Q: The target is the bacterial UPF0251 protein SAMN05216508_1018 and the binder is a nanobody, each numbered sequentially along its chain, with no antibody numbering scheme.

Target: MPRPKRCRRVQSFPAFWCFEAEDGRNRPDDSIRLTLDEYEAIRLLDLEGLTQAECAEMMNVSRTTVTAIYERARKKIAECIVNGRRLLISGGDYDLETEETASGSAGKGTNTMRLAVTYDADGTVFQHFGRTEQFKIYDIENGEVTRTEVLGTGGTGHGALAGFLKSIGADVLICGGIGGGAQSALAEAGIPFFGGVTGPADEAAKAYTEGKLSFDPEVHCDHHHHEEGHSCGGHHHGEGHSCGGHHHGEGHSCSGHHGEGCGHN

Starting design: QVQLVESGGGLVQAGGSLRLSCAASGIKIRLYDMAWYRQDPGKQRALVARIDTQGRTYYDDSVKGRFTISRDNAKNTVHLQMNSLKPEDTAVYYCNALFEPNRMDYWGQGTQVTVSS

Predicted complex (target, then binder):
Amino acid sequence: MPRPKRCRRVQSFPAFWCFEAEDGRNRPDDSIRLTLDEYEAIRLLDLEGLTQAECAEMMNVSRTTVTAIYERARKKIAECIVNGRRLLISGGDYDLETEETASGSAGKGTNTMRLAVTYDADGTVFQHFGRTEQFKIYDIENGEVTRTEVLGTGGTGHGALAGFLKSIGADVLICGGIGGGAQSALAEAGIPFFGGVTGPADEAAKAYTEGKLSFDPEVHCDHHHHEEGHSCGGHHHGEGHSCGGHHHGEGHSCSGHHGEGCGHN
Amino acid sequence: QVQLVESGGGLVQAGGSLRLSCAASGIKIRLYDMAWYRQDPGKQRALVARIDTQGRTYYDDSVKGRFTISRDNAKNTVHLQMNSLKPEDTAVYYCNALFEPNRMDYWGQGTQVTVSS
Repeated sequence: MPRPKRCRRVQSFPAFWCFEAEDGRNRPDDSIRLTLDEYEAIRLLDLEGLTQAECAEMMNVSRTTVTAIYERARKKIAECIVNGRRLLISGGDYDLETEETASGSAGKGTNTMRLAVTYDADGTVFQHFGRTEQFKIYDIENGEVTRTEVLGTGGTGHGALAGFLKSIGADVLICGGIGGGAQSALAEAGIPFFGGVTGPADEAAKAYTEGKLSFDPEVHCDHHHHEEGHSCGGHHHGEGHSCGGHHHGEGHSCSGHHGEGCGHN
Repeated sequence: QVQLVESGGGLVQAGGSLRLSCAASGIKIRLYDMAWYRQDPGKQRALVARIDTQGRTYYDDSVKGRFTISRDNAKNTVHLQMNSLKPEDTAVYYCNALFEPNRMDYWGQGTQVTVSS
């Protein structure tokens, strides 16, 4: 019988999750995915200088697991540096370290939120955001679902759907597939989202409350995105993020969010 | 829609203090990593201080021990207490809110801090 895979403790999400070569003409279009546990191993072993035993303790896994994660991570980073592949930091089997208990005074009455999930008739996460006809709404208080409701949208299309979500006070969205226009509409409405989610909606909502939701952050790091806005300039979206005051888009040998570097905005 | 509005900047003598505030509307900052960045003329914005959703903080080495970032999720505000100010702290300071999981972020308009010698 296979054993359940141990979740790897990660202290926080990385501040920077997409790296690509700034000088990479004719670079490959595909990306290398460094998972969050692989990222954490690199951070602890190479940046913080911990031993593998110390890293294993911090990540709540065996030393042999750390060795395996670290070997994979180093190979992926080397591939990106040597061959100019785009590096995306996402996913993996992890638990995010939390400090909730220390902040008890902030929890009372202020830890409420409304989660919306695109909802198919069979109870699963609906896979086409722009065609969503109903959402399942989960009211969450102090990390526990206290109420649910299924609401019909009355119309579709990404602008109408973002407006609907705003009008009902949704704080976070869980969805399946989602396009750039919908992402822009959600950003304007102030609604962050988890995309690429599949399976039963109730399980996704539960996973969200436990900090274990499986989702696809690659929806934000879209190199097909012609909107040069990020590939070639600063603020906009999503594309590689360099090439001028507003943009960018090229991979970078930057020292993360702590240092200076090309294209770090 | 979404706005981050900085305040509390201005002119101050070296050795003095300022308290920057960032008021958010259109989002609940409880869901966001909050940060202060600075920008010098002709340079890219540089991280000064960050506070994550669990209250863990990070500071650039040049400000450690002098600056303190804090958040008040109930008031939807973030602050940067800037003590023992030096002329090299002169810059435009920006508030940033980042939804870490999908990397969606928002920026304020910036507030000028000028430290005279």

How does the nanobody sit?

A: Structures and outcomes here all come from computation, with nothing measured in a laboratory. The binder's CDR3 lies along a largely hydrophobic surface that includes target Trp17, Ala187, Pro192, Phe193, Phe194 and Phe215. CDR1 reaches target Asp171, Val172 and Pro192, while Arg56 in CDR2 hydrogen-bonds to the backbone of target Gln11 and Glu97. Each design is compared with its parent, the best design so far.

Q: The first design combines E100I and M104F in CDR3. Glu100 rests against target Phe13, and Met104 against target Ala187 and Pro192. What happens?

A: Predicted affinity holds roughly level, and the parent stays. The binder repositions, with Ile100 only grazing target Phe13 and Pro14, and Phe104 meeting target Leu186, Ala187 and Phe193. The pair seems to trade one set of hydrophobic contacts for another.

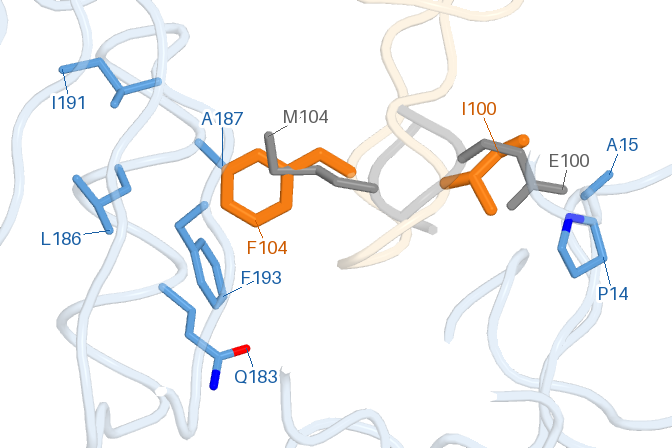
E100I and M104F near target Pro14, Leu186, Ala187 and Phe193, with old side chains gray, new ones orange and target residues blue. The close-ups each come from a single predicted structure, whose polar contacts are dashed; only those that persist from model to model count as bonds in the text.

Q: Arg103 in CDR3 hydrogen-bonds to the backbone of target Ala15 and leans on target Trp17. What does R103E do?

A: The modelled interface deteriorates sharply, and the substitution is dropped. The nanobody can no longer be placed reliably. Glutamate is shorter, oppositely charged and unable to donate a hydrogen bond to a backbone carbonyl, any of which could matter here.

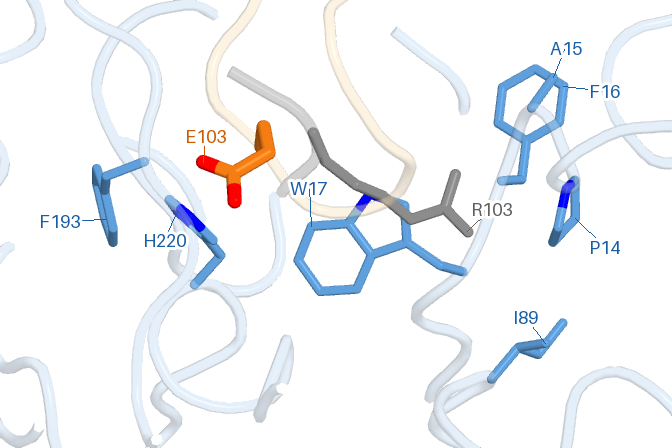
R103E laid onto the parent's pose, near target Ala15, Phe16 and Trp17.

Q: And F99L, where the CDR3 phenylalanine lies against target Pro192 and Phe194?

A: Predicted affinity falls steeply, so Phe99 stays. No dependable binding arrangement emerges. Leucine is hydrophobic too, which suggests that the broad, flat ring is what suits these proline and phenylalanine neighbours.

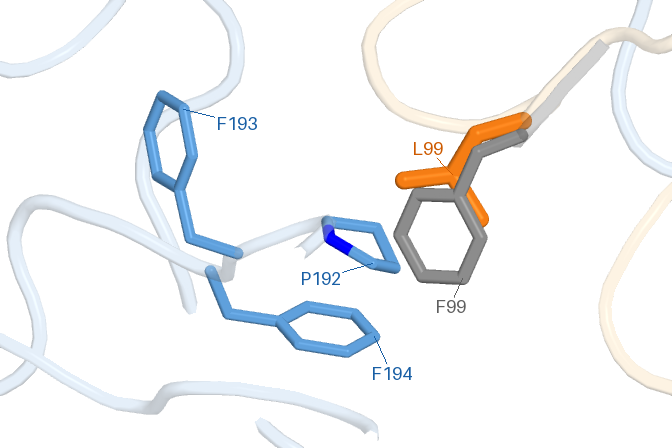
F99L laid onto the parent's pose, beside target Pro192, Phe193 and Phe194.

Q: Y32R and E100R come together. Tyr32 in CDR1 touches target Pro192, and Glu100 touches target Phe13. How does that design fare?

A: The modelled interface deteriorates badly, and both are discarded. The binder's position becomes uncertain. Arginines may be ill suited to these nonpolar partners, though their separate effects are unknown.

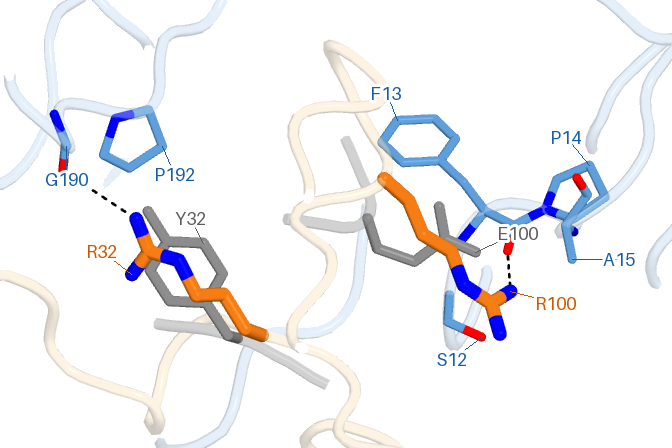
Y32R and E100R, with target Phe13, Pro14, Gly190 and Pro192.

Q: What about Y58D, at a CDR2 tyrosine that has no consistent contact with the target?

A: Predicted affinity is essentially unchanged, and Tyr58 is kept. Asp58 finds no partner either. As the binder resettles, its Arg30 leaves target Asn111 and its Arg103 leaves target Trp17, so those contacts may not be essential in themselves.

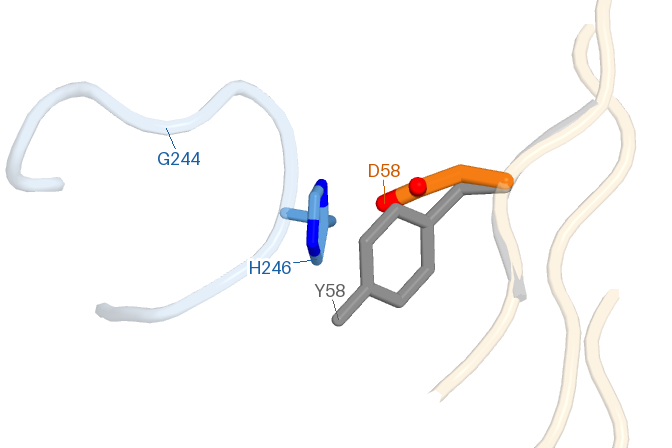
Y58D, with the old binder laid onto the new pose, near target Gly244 and His246.

Q: Y32F removes the hydroxyl from the CDR1 ring that touches target Pro192. What is the result?

A: The modelled interface improves, and this design becomes the parent. Phe32 still meets Pro192, in an adjusted pose, so the contacts alone do not explain the gain. A purely nonpolar ring may fit this spot better, since partly burying a hydroxyl without a partner is costly.

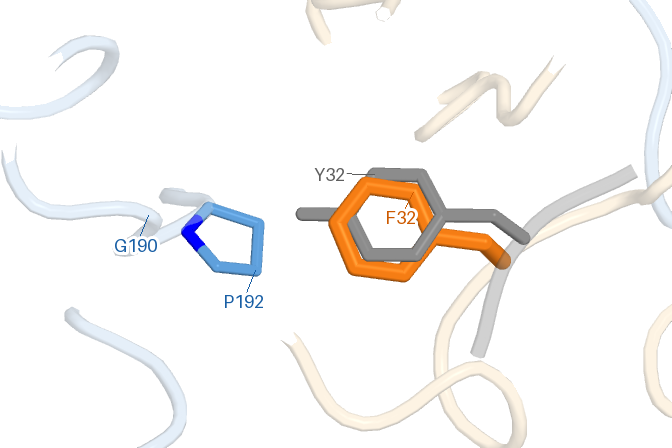
Y32F beside target Gly190 and Pro192.

Q: With Phe32 in place, what comes of G55Y? This CDR2 glycine makes no regular target contact.

A: There is little change in predicted affinity, and the parent stands. Tyr55 does not engage the target, so its bulk apparently goes unused. The binder moves, and its Gly26 loses a backbone hydrogen bond to target Lys166 at no evident cost.

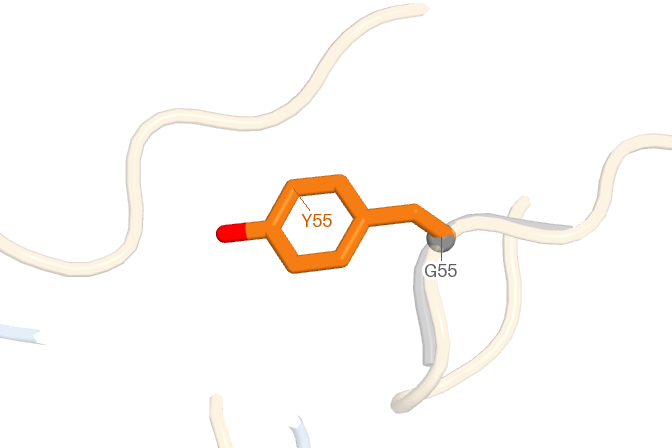
G55Y, with the old binder laid onto the new pose and no target residue close enough to draw.

Q: Leu31 in CDR1 sits against target Asp171 and Val172. How does L31W compare?

A: The modelled interface is about as good as before, and Leu31 remains. In a shifted arrangement, Trp31 keeps both partners and also reaches target Met113. There seems to be room for a large ring, but no reward for it.

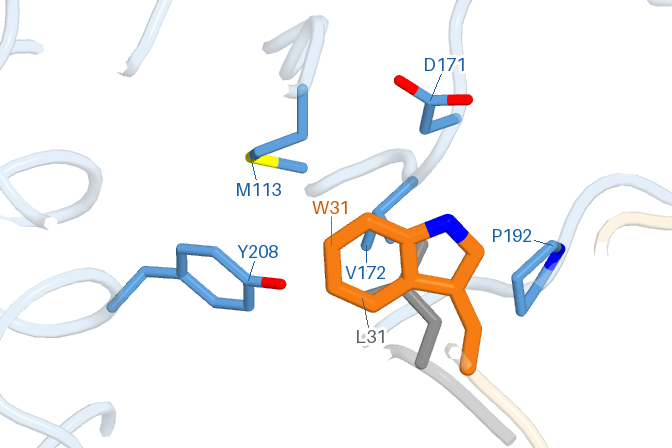
L31W among target Met113, Asp171 and Val172.

Q: Now Q54R is paired with E100I. Gln54 in CDR2 has no stable partner, and in this parent Glu100 just brushes target Trp17. What follows?

A: Predicted affinity rises, and both substitutions pass into the new parent. Arg54 forms a salt bridge with target Glu99 and a hydrogen bond to the backbone of target Glu97, while Ile100 nestles against target Pro14 and Ala15. As the binder reorients, Arg30 gains contact with target Met113, Arg56 with target Gln11 and Met104 with target Phe193, although Asn102 loses its hydrogen bond to that residue's backbone.

A positive charge beside an acidic loop and a hydrophobic side chain beside a nonpolar one are both plausible gains. Neither appears alone, and E100I brings no net benefit in its earlier pairing with M104F, so the credit belongs to the pair.

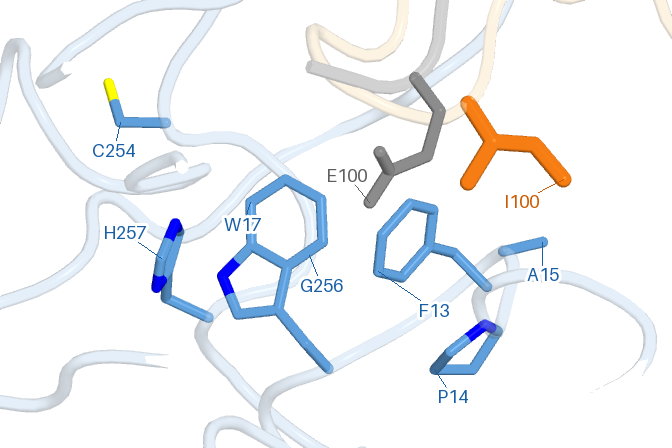
E100I near target Phe13, Pro14, Ala15 and Trp17.

Q: What about K28H with Y106R? Lys28 in CDR1 forms a salt bridge with target Asp171 and hydrogen-bonds to the backbone of target Thr112. Tyr106 in CDR3 hydrogen-bonds to the backbone of target Ala187.

A: A large fall in predicted affinity rules the pair out. The prediction gives no trustworthy placement. Histidine, short and mostly neutral, probably cannot sustain the salt bridge, and arginine may not reproduce the tyrosine's fit. Either or both could be responsible.

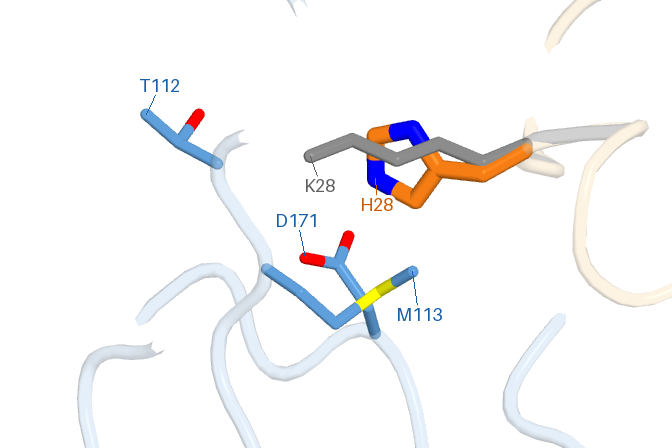
K28H laid onto the parent's pose, near target Thr112, Met113 and Asp171.

Q: Arg30 in CDR1 now has a salt bridge to target Glu99 and touches target Met113. What does R30H change?

A: The modelled interface holds steady, so Arg30 is retained. His30 gives up the salt bridge but touches target Asn111 and Met113 and hydrogen-bonds to the Thr112 backbone. With the binder repositioned, Lys28 loses its own bond to Thr112, Leu31 regains target Val172, and Asn102 recovers its bond to target Phe193. These exchanges appear to cancel.

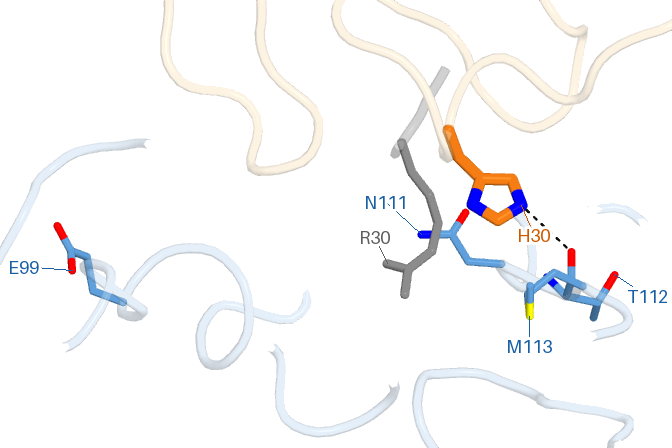
R30H with target Glu99, Asn111, Thr112 and Met113.

Q: The binder's Phe99 now contacts target Pro192, Phe193 and Phe194. How does F99I do?

A: Predicted affinity falls heavily, and the parent is kept. As with leucine, the complex has no convincing arrangement. A branched aliphatic side chain probably cannot cover this patch as the phenyl ring does.

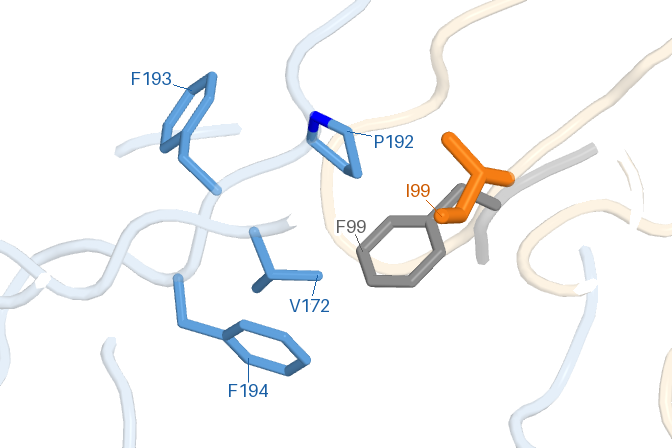
F99I beside target Val172, Pro192, Phe193 and Phe194.

Q: Consider T53S with L98I. Thr53 in CDR2 skims target Glu99, and Leu98 in CDR3 skims target Ala15. What happens?

A: Predicted affinity hardly moves, and neither is adopted. Both new residues lack lasting target contacts, while the binder's Arg30 gains a hydrogen bond to target Asn111. These look like peripheral positions that tolerate conservative substitutions.

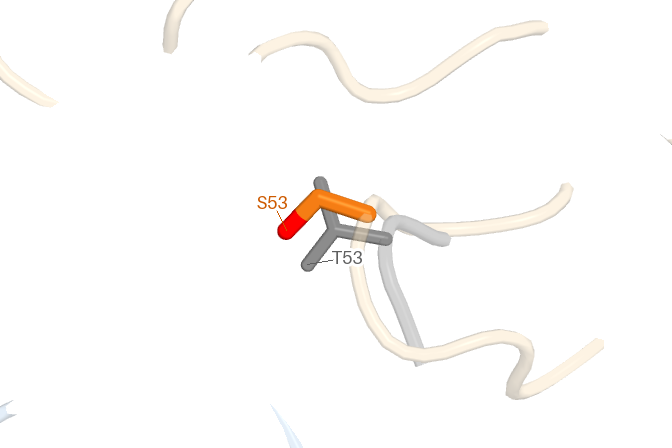
T53S, with no target residue close enough to draw.

Q: And F99Y with I100F? Phe99 lies against target Pro192, Phe193 and Phe194, and Ile100 against target Pro14 and Ala15.

A: The modelled interface deteriorates greatly, and the parent stays. Tyr99 keeps Pro192 and Phe194 but loses Phe193, while Phe100 spreads across target Phe13, Pro14, Trp17, Leu36 and Ile89. The binder shifts, bringing its Tyr37 to target Phe16. In CDR1, Arg30 and Leu31 leave target Met113, Leu31 reaches target Val172, and Arg30 takes over the Thr112 hydrogen bond from Lys28.

The new contacts evidently do not compensate. The hydroxyl at 99 may be unwelcome, or the ring at 100 may push the binder out of position; this design cannot distinguish the two.

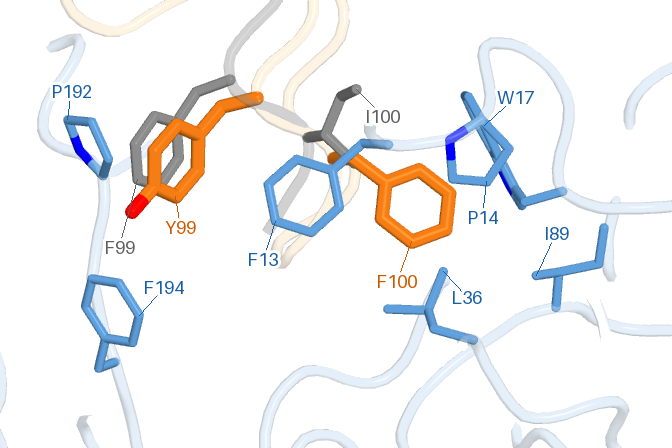
F99Y and I100F with target Phe13, Pro14, Trp17, Pro192 and Phe194.

Q: Which design is best overall?

A: The one carrying Y32F, Q54R and E100I. Its predicted affinity is far above the starting design's, though confidence in the modelled interface is only moderate.

Final design: QVQLVESGGGLVQAGGSLRLSCAASGIKIRLFDMAWYRQDPGKQRALVARIDTRGRTYYDDSVKGRFTISRDNAKNTVHLQMNSLKPEDTAVYYCNALFIPNRMDYWGQGTQVTVSS

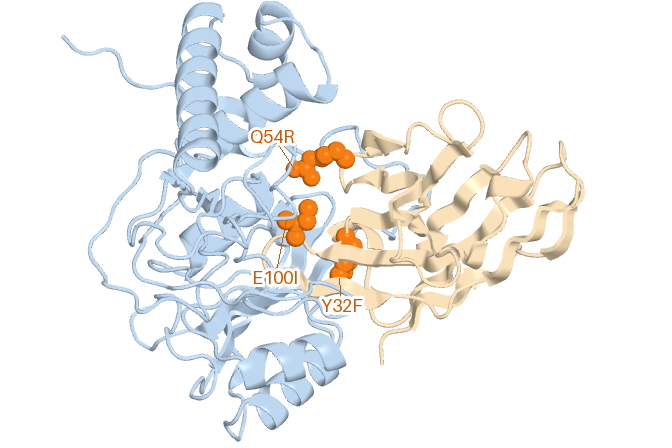
The whole final complex, with the target pale blue, the binder pale orange and the side chains that differ from the start as orange spheres.

Q: What does this target want from a binder?

A: The predictions favor a hydrophobic centre on target Pro192, Phe193 and Phe194, covered by phenylalanines at binder positions 32 and 99 and flanked by Pro101 and Met104. Arg103 belongs beside target Trp17. Around that centre, they favor Arg54 facing target Glu99 together with Ile100 against target Pro14 and Ala15, and keeping Lys28 at target Asp171 along with Tyr106 at target Ala187.

Binder positions 30, 31, 53, 55, 58 and 98 accept the substitutions tried, without predicted gain. The predictions argue against aliphatic replacements for Phe99, glutamate at 103, and the pairs Y32R with E100R, K28H with Y106R, and F99Y with I100F. A larger side chain that touches more of this target does not by itself raise predicted affinity.